# Reading a Nanobody Interface on a Rieske Domain

The target is a Rieske domain-containing protein from Planctomycetota, and the sequence shown may be only one domain of it. Rieske domains typically hold an iron-sulfur cluster.

Target sequence: MSEFQRVASVDDIAPGERIAAIVDDVPVLVLRVGDNYYCIEDVCTHDGQPLTDGPLEGNEITCPRHGARFDVTSGAALSMPAFEAVPTYEVKIEDGAVLVSVT

The binder is a nanobody, a single antibody domain that meets its target mainly through three loops, CDR1, CDR2 and CDR3. Its residues are numbered sequentially along the chain shown.

Starting nanobody: QVQLQESGGGLVQAGGSLTLSCAVSGLTFSLYPMGWFRQAPGKEREFVAAIAMYGGYTYYTDSVKGRFTISRDNAKNTVFLQMNSLKPEDTAVYYCAAARIFSRRGLRREDDYDYWGQGTQVTVSS

The two are predicted to dock like this:
Amino acid sequence: MSEFQRVASVDDIAPGERIAAIVDDVPVLVLRVGDNYYCIEDVCTHDGQPLTDGPLEGNEITCPRHGARFDVTSGAALSMPAFEAVPTYEVKIEDGAVLVSVT
Amino acid sequence: QVQLQESGGGLVQAGGSLTLSCAVSGLTFSLYPMGWFRQAPGKEREFVAAIAMYGGYTYYTDSVKGRFTISRDNAKNTVFLQMNSLKPEDTAVYYCAAARIFSRRGLRREDDYDYWGQGTQVTVSS
């Protein structure tokens, strides 16, 4: 059974912003784009370091160190130097709460 | 069970130094940003310093910049606050905290922190 954990209320995350969380020892970002919520692993696949403070423009987060870009809806690597997608995780909204499962 | 335990507080003369330590158990420590807060008598608890996961970035309140240094030893599950050039205004109970769910931008708010220690008293005399 996938286990969802509450990480925020929907209003804790402004449009175009994110919140960081550690869920079952997985560091993740939960990002709000418009009224949609996405969850990616908080890691740049180029250098293995966090994406926490990366600029988010539309659906694209940019690694603050080397400028690799990733699509937050799918995890896809969009520009060099990254080749690998970032892992994504399931998000659901229940009763105004944002829940994440990393299993 | 997550536990945070501060040590290293005490009485020190103005201009002196102290090192605070916070031992952390019950977490995979390197993944958690850590912070120090302090509460002077009759005042609200205020942010002092924070250090990001793994030990990348550090953040300080303006009144301690250049005097205090936060660091972490991920092998010992310990975060430190080196306090130099202490002033009577630094007198407070100092609290260690860990963030599990947090906003970006410096980890400066109490609401960024989910686990707290009991506090250690620092008293700076003139």

Structures and outcomes alike are computed; nothing here has been measured in the laboratory.

The site centres on a target strand running from Glu17 to Ile22. Its Ile19, Ala20 and Ile22 offer a nonpolar surface, with Val7 nearby, while Glu17 and Arg18 bring charge. Loops add Asp25 on one side and Pro50, Thr52 and Asp53 on another.

In the starting model, CDR3 lies along the strand. Binder Arg100 and Phe102 form backbone-to-backbone hydrogen bonds with Ile22 and Ala20, Ile101 covers Val7 and Ile19, and Arg104 forms a salt bridge with Glu17. CDR1 places Thr28, Leu31 and Tyr32 near Asp25, Pro27 and Ile22. CDR2 rests Met53 and Tyr54 on Pro50.

Each round mutates the template, the best design so far. A gain makes a new template; otherwise the old one stays.

## Round 1: Y32W + R104H

The predicted effect of Y32W + R104H on binding is strongly negative. In the template, Tyr32 sits against target Ile22, while Arg104 pairs with Glu17 and also touches Arg18, Thr52 and Asp53. The variant has no reliable modelled placement, so its new contacts cannot be read. Histidine is shorter than arginine and usually carries less positive charge, so a weaker hold on Glu17 may contribute. The template is unchanged.

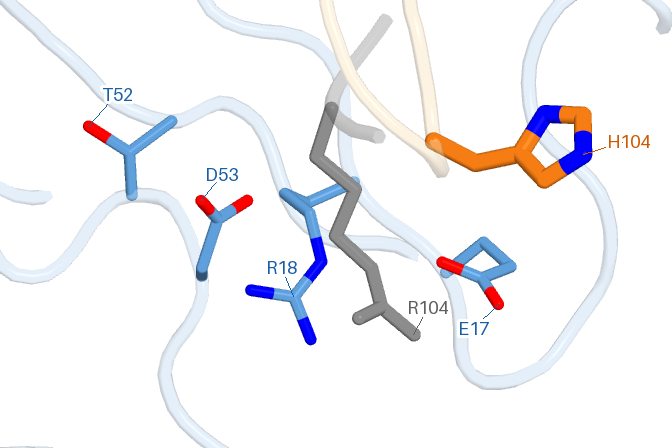
Close-up of R104H laid onto the earlier pose, with the old side chain gray, the new one orange, and target residues Glu17, Arg18, Thr52 and Asp53 blue. Only one of the repeated predictions is pictured each time, with dashes for its possible hydrogen bonds; the text follows the consensus of the predictions, so the two can differ.

## Round 2: T28I + A52N + I101L + S103Y

Mutations across all three loops, T28I + A52N + I101L + S103Y in the binder — predicted to weaken binding to the target by a wide margin. Before the change, Thr28 hydrogen-bonds to Asp25, Ile101 covers Val7 and Ile19, Ser103 only grazes Ile19, and Ala52 has no steady contact. Afterwards the model settles on no trustworthy pose. Isoleucine's side chain cannot hydrogen-bond to Asp25, which may be part of the cost, but the four changes are not separated. The template stays.

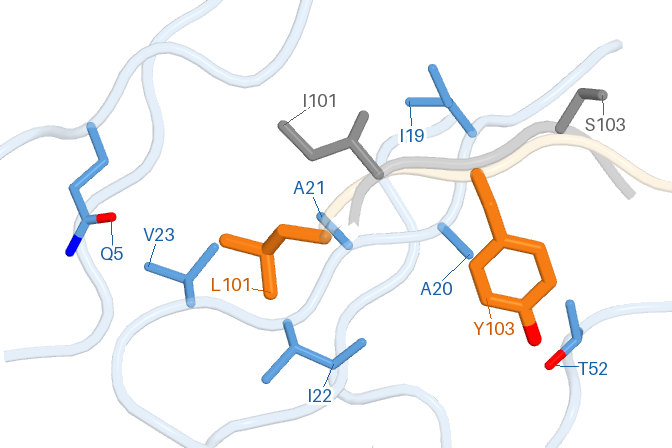
Close-up of I101L and S103Y laid onto the earlier pose, with target residues Gln5, Ile19, Ala20, Ala21, Ile22, Val23 and Thr52 drawn.

## Round 3: R105H + D111S

The R105H + D111S mutation is predicted to boost affinity for the target. Arg105 has only a glancing contact with Asp53; His105 lies against that residue, and its backbone hydrogen-bonds to it. Residue 111 has no steady target contact before or after. The closer fit at Asp53 plausibly helps, though D111S is not tested alone. Both mutations enter the template.

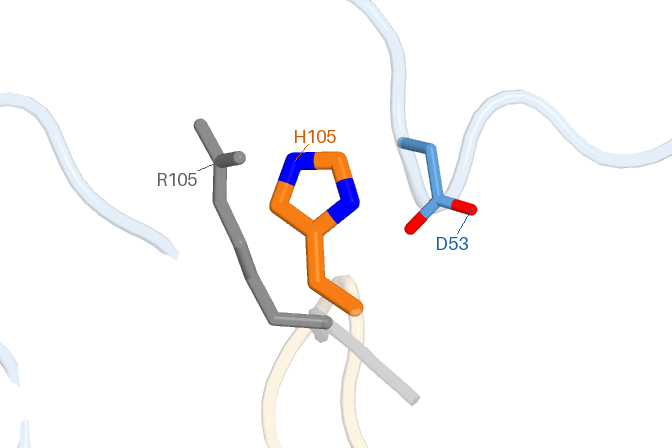
Close-up of R105H, with target residue Asp53 drawn.

## Round 4: Y32T + Y57K + R100G + S103N

Scored Y32T + Y57K + R100G + S103N. Predicted verdict: a large loss. In the template, Tyr32 and Arg100 both cover Ile22, and Arg100 also hydrogen-bonds to its backbone. Tyr57 and Ser103 make only marginal contacts, with Arg65 and Ile19. No dependable pose emerges for the variant. Threonine is smaller than tyrosine and glycine has no side chain, so lost cover over Ile22 is a likely factor. The mutations are dropped.

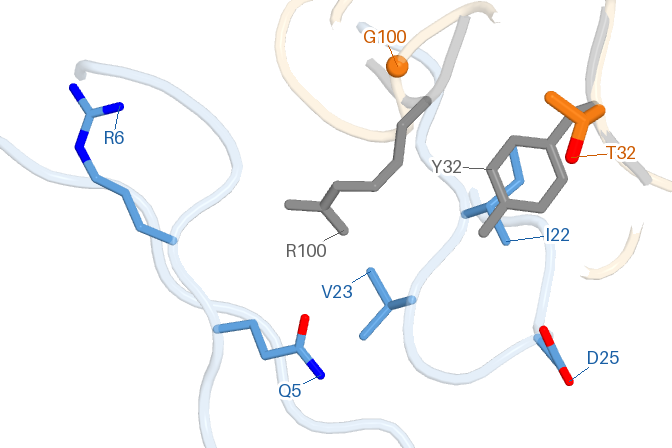
Close-up of R100G and Y32T laid onto the earlier pose, with target residues Gln5, Arg6, Ile22, Val23 and Asp25 drawn.

## Round 5: M53Q + F102W

With M53Q + F102W introduced, the predicted affinity of the binder for the target rises. Gln53 keeps Met53's contact with Pro50. Trp102 keeps the backbone pairing with Ala20 and the contact there, and extends to Ile22, while neighbouring Ile101 loses Ile19. Tryptophan's larger aromatic surface suits this nonpolar strand and may explain the gain, but the pair is not separated. Both mutations are carried forward.

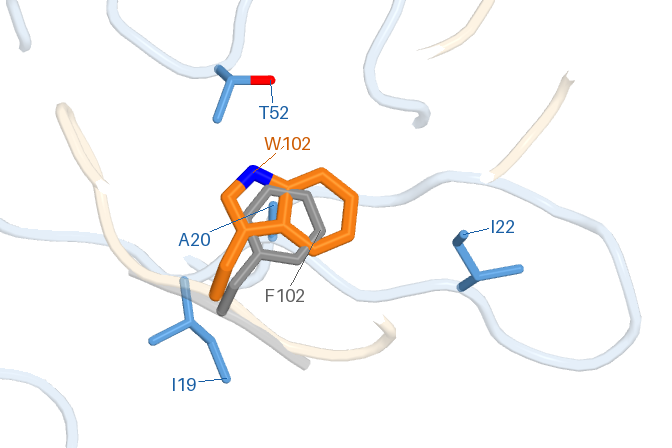
Close-up of F102W, with target residues Ile19, Ala20, Ile22 and Thr52 drawn.

## Round 6: P33I + A99I

The predicted effect of P33I + A99I on binding is strongly negative. Pro33 in CDR1 and Ala99 in CDR3 each make only light contact with Ile22. With isoleucine at both positions, confidence in the binding pose disappears. Such minor contacts do not explain so large a drop. The template is retained.

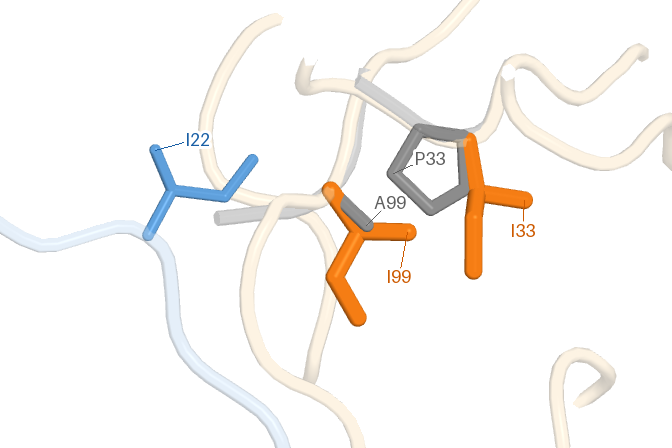
Close-up of P33I and A99I laid onto the earlier pose, with target residue Ile22 drawn.

## Round 7: A99S + H105R

Two CDR3 mutations, A99S + H105R in the binder — predicted to weaken binding to the target substantially. Ala99 lightly touches Ile22, and His105 contacts Asp53 through both its backbone hydrogen bond and its surface. The variant's position on the target cannot be modelled with confidence. Arginine's positive charge should tolerate nearby Asp53, so the contacts do not explain this result. Neither mutation is kept.

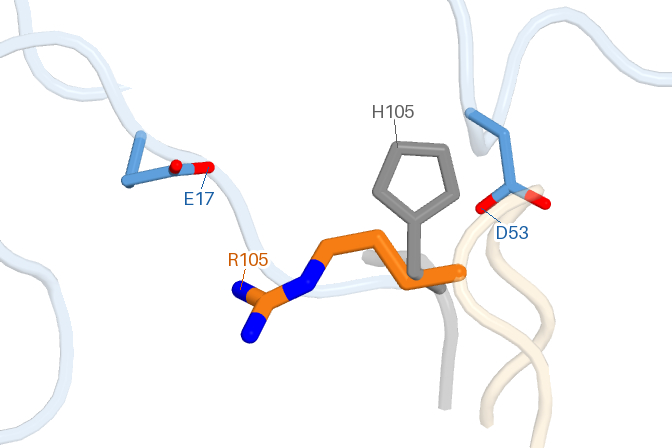
Close-up of H105R laid onto the earlier pose, with target residues Glu17 and Asp53 drawn.

## Round 8: Q53R + I101G + W102F + R104G

The Q53R + I101G + W102F + R104G mutation is predicted to compromise affinity for the target severely. The template has Gln53 on Pro50, Ile101 against Val7 and Ala21, Trp102 over Ala20 and Ile22, and Arg104 paired with Glu17. The replacements yield no convincing complex. Two glycines and a smaller aromatic strip away much of CDR3's side-chain surface, a plausible cause, although no single change can be blamed. The template holds.

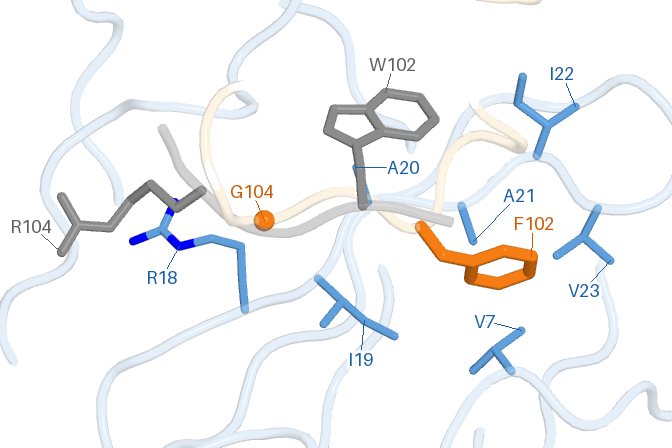
Close-up of W102F and R104G laid onto the earlier pose, with target residues Val7, Arg18, Ile19, Ala20, Ala21, Ile22 and Val23 drawn.

## Round 9: L31Y

Scored L31Y. Predicted verdict: gain. Leu31 touches Ile22 and Asp25; Tyr31 keeps both and adds Pro27. Elsewhere, Gln53 gains a hydrogen bond to Thr52, Tyr54 meets Pro50 and Arg100 meets Ile22, while His105 loses its contacts with Asp53. This is a single mutation, so the gain belongs to it. Tyrosine's larger aromatic side chain probably suits the proline. L31Y joins the template.

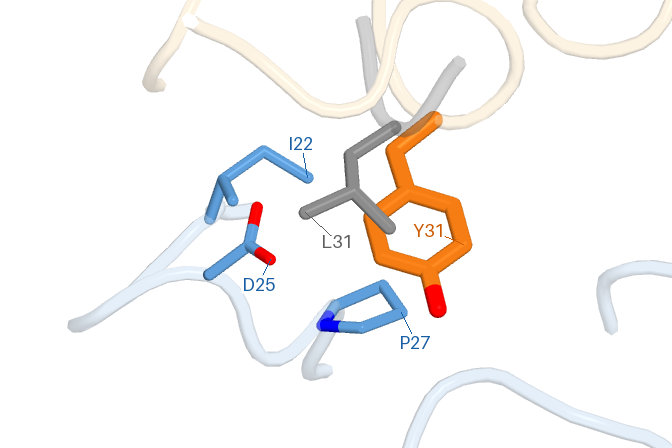
Close-up of L31Y, with target residues Ile22, Asp25 and Pro27 drawn.

## Round 10: T28I + Y57Q + I101V + R104E

With T28I + Y57Q + I101V + R104E introduced, the predicted affinity of the binder for the target falls. Ile28 still touches Asp25 but loses the hydrogen bond, Gln57 loses Tyr57's contact with Asp53, and Val101 moves from Val7 and Ile19 to Ala21. Glu104 gains a salt bridge with Arg18 but now sits near Glu17, whose like charge probably offsets that benefit. The template remains as it was.

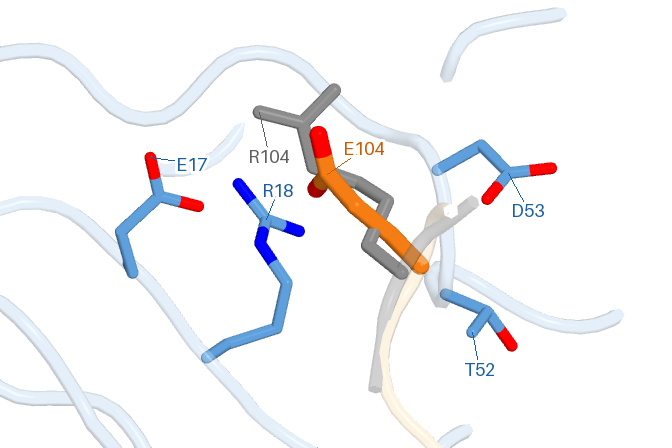
Close-up of R104E, with target residues Glu17, Arg18, Thr52 and Asp53 drawn.

## Round 11: Y54G + I101Y + R104P + H105R

The predicted effect of Y54G + I101Y + R104P + H105R on binding is positive, and the whole pose shifts. Gly54 and Pro104 retain only slight contacts, and Tyr101 keeps Ile19 but not Val7. Arg105 gains a salt bridge with Glu17 and a side-chain hydrogen bond to the backbone of Asp12. Ser30 now reaches Pro50, and Gly56's backbone hydrogen-bonds to Asp53, while Thr28 loses its bond to Asp25. Arg105 apparently takes over the positive charge that Arg104 supplied. All four mutations are carried forward together.

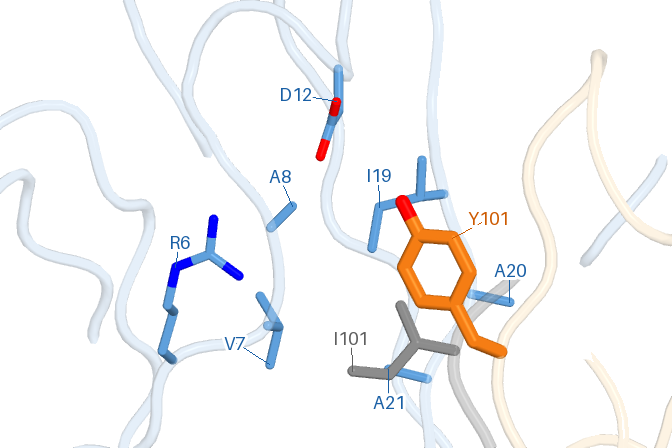
Close-up of I101Y, with target residues Arg6, Val7, Ala8, Asp12, Ile19, Ala20 and Ala21 drawn.

## Round 12: Y31I + R100K + W102Y + P104R

Changes in CDR1 and CDR3, Y31I + R100K + W102Y + P104R in the binder — predicted to weaken binding to the target greatly. In the shifted template, Tyr31 meets Pro27, Arg100 pairs with and covers Ile22, and Trp102 spans Arg18, Ile19, Ala20 and Thr52. Pro104 is peripheral. The mutant's contacts cannot be assigned reliably. Less aromatic surface at positions 31 and 102 may contribute. The template survives intact.

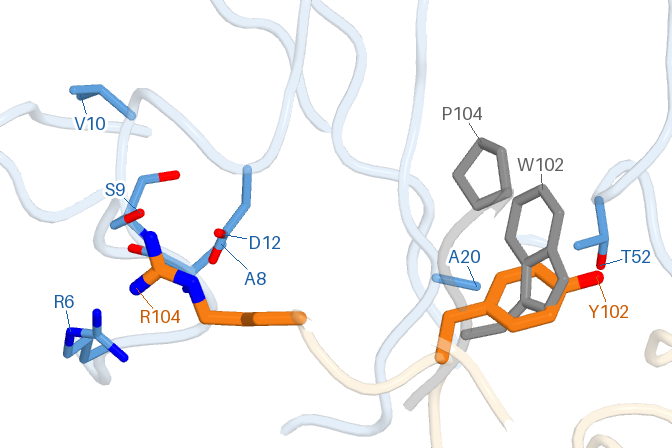
Close-up of W102Y and P104R laid onto the earlier pose, with target residues Arg6, Ala8, Ser9, Val10, Asp12, Ala20 and Thr52 drawn.

## Round 13: Q53I

The Q53I mutation is predicted to compromise affinity for the target by a large amount. Gln53 lies against Pro50 and Thr52 in CDR2; with Ile53, the modelled pose is no longer reliable. The single change isolates the effect to this position. Losing a polar side chain beside Thr52 may matter, but the contacts alone do not account for the size of the drop. Gln53 stays.

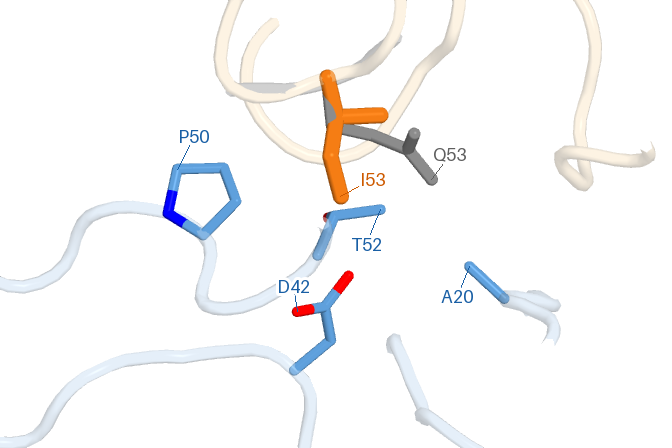
Close-up of Q53I laid onto the earlier pose, with target residues Ala20, Asp42, Pro50 and Thr52 drawn.

## Round 14: R100S + S103Y

Scored R100S + S103Y. Predicted verdict: loss. Ser100 gives up Arg100's backbone pairing with Ile22 and keeps only faint contact with Ala20, Ala21 and Ile22. Tyr103 improves on Ser103's slight touch at Ile19, but Arg105 loses its bond to the backbone of Asp12. Serine's shorter side chain probably covers Ile22 less well, and the added tyrosine does not compensate. The template is unchanged.

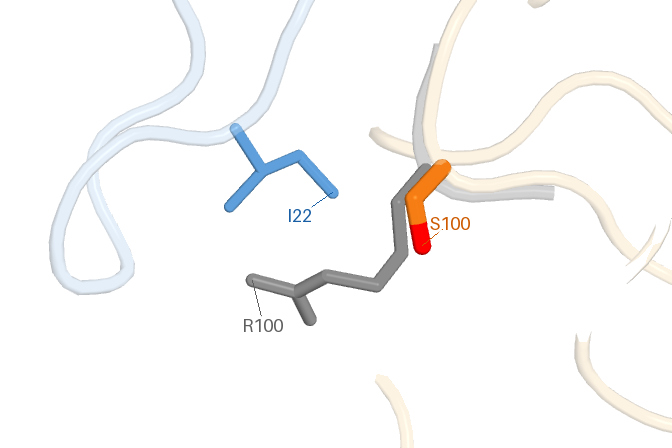
Close-up of R100S, with target residue Ile22 drawn.

## Round 15: Y31V + R105M

With Y31V + R105M introduced, the predicted affinity of the binder for the target falls sharply. Tyr31 covers Pro27, while Arg105 holds Glu17 and the backbone of Asp12. The model offers no secure pose for the replacement pair. Methionine is uncharged and cannot form the salt bridge with Glu17, a likely contributor. Neither mutation is adopted.

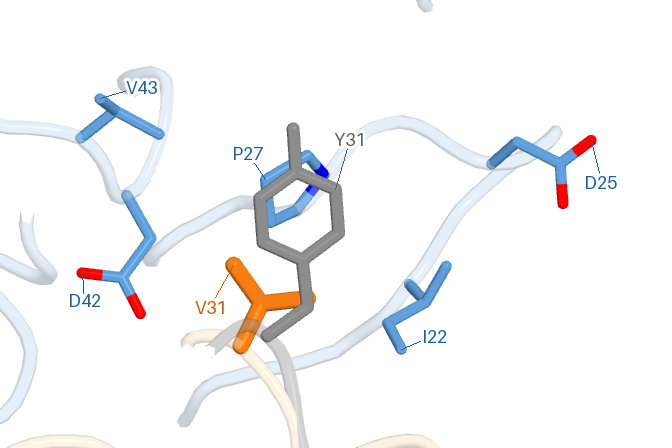
Close-up of Y31V laid onto the earlier pose, with target residues Ile22, Asp25, Pro27, Asp42 and Val43 drawn.

## Round 16: Y31W + Q53L + G54V + P104E

The predicted effect of Y31W + Q53L + G54V + P104E on binding is strongly negative. Tyr31 and Gln53 supply contacts with Pro27, Pro50 and Thr52; Gly54 and Pro104 sit at the margins. The variant's binding mode is unresolved. Glu104 would bring negative charge close to Glu17, a possible penalty, though the other three changes may also contribute. The template stands.

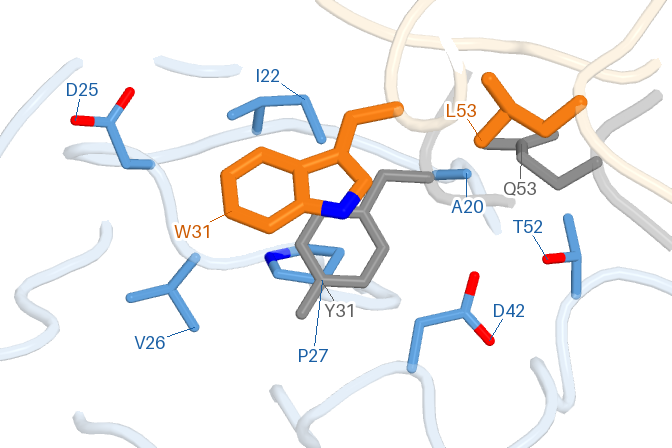
Close-up of Y31W and Q53L, with target residues Ala20, Ile22, Asp25, Val26, Pro27, Asp42 and Thr52 drawn.

## Round 17: S30V + Y31D + G54L + G56E

Four mutations in CDR1 and CDR2, S30V + Y31D + G54L + G56E in the binder — predicted to weaken binding to the target markedly. Ser30 rests on Pro50, Tyr31 on Pro27, and Gly56's backbone hydrogen-bonds to Asp53, with Gly54 grazing the same loop. No credible arrangement replaces these contacts. Glu56 puts negative charge near Asp53, so repulsion is plausible. All four are discarded.

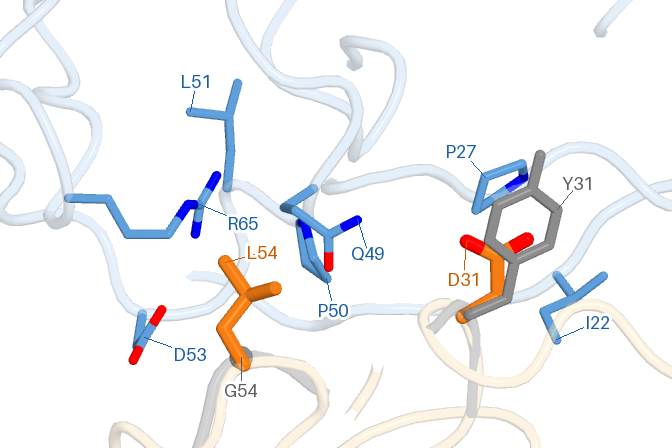
Close-up of Y31D and G54L laid onto the earlier pose, with target residues Ile22, Pro27, Gln49, Pro50, Leu51, Asp53 and Arg65 drawn.

## Round 18: P33A + A52S + Q53P + Y101I

The P33A + A52S + Q53P + Y101I mutation is predicted to compromise affinity for the target. Ser52 gains a hydrogen bond to Asp53, as does the backbone of Gly55, and Tyr31 adds Ile22. Yet Pro53 keeps Thr52 and loses Pro50, Ile101 trades Ile19 for Ala21, and framework Asn74 loses its bond to Gln49. Residue 33 has no steady contact either way. Replacing Tyr101 with a smaller, non-aromatic side chain may outweigh the new polar contacts. The template is not replaced.

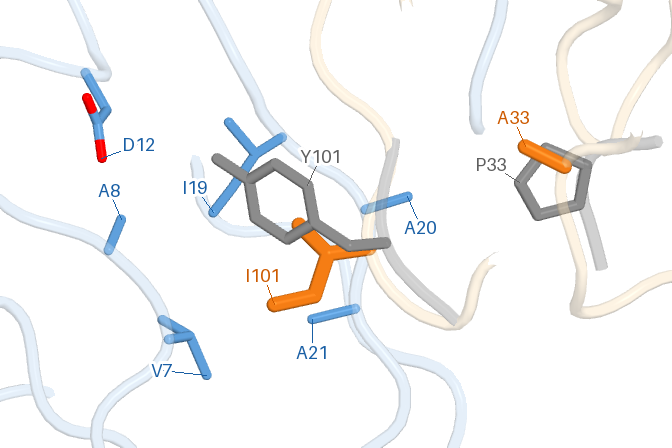
Close-up of Y101I and P33A, with target residues Val7, Ala8, Asp12, Ile19, Ala20 and Ala21 drawn.

## The Final Design

The best design is the one formed in round 11, predicted to bind far better than the start. It carries L31Y, M53Q, Y54G, I101Y, F102W, R104P and D111S; position 105 has returned to arginine.

Final nanobody: QVQLQESGGGLVQAGGSLTLSCAVSGLTFSYYPMGWFRQAPGKEREFVAAIAQGGGYTYYTDSVKGRFTISRDNAKNTVFLQMNSLKPEDTAVYYCAAARYWSPRGLRRESDYDYWGQGTQVTVSS

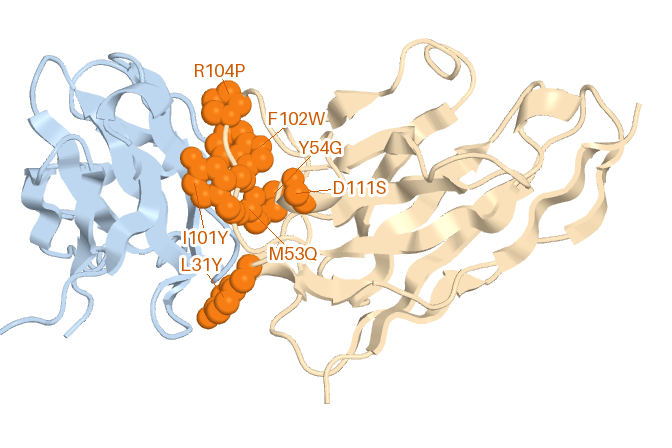
The whole final complex, with the target pale blue, the binder pale orange, and side chains that differ from the start shown as orange spheres.

## What This Target Wants from a Binder

The predictions favor a CDR3 that lies along the Glu17 to Ile22 strand, pairing by backbone at Ala20 and Ile22. Position 102 appears to want a broad aromatic: tryptophan arrives with a gain, and both phenylalanine and tyrosine later accompany losses, always alongside other changes. Arginine at 100 is favored for covering Ile22; glycine, lysine and serine all appear in losing combinations. Tyrosine at 101 fits the current pose over Ile19, though its own contribution is not isolated.

Near Glu17, one well-placed positive charge seems useful. Arg104 supplies it at first and Arg105 later, so the position that carries it depends on the pose. Acidic residues at 104 are best avoided.

In CDR1, tyrosine at 31 has the clearest support, improving on leucine by itself; isoleucine, valine, tryptophan and aspartate there all occur in losing sets. Tyr32 over Ile22 is also worth keeping. In CDR2, glutamine at 53 suits Pro50 and Thr52, and isoleucine alone is predicted to be costly. Small residues at 54 and 56 fit beside Asp53, where bulk or negative charge looks risky, though neither has been tested alone.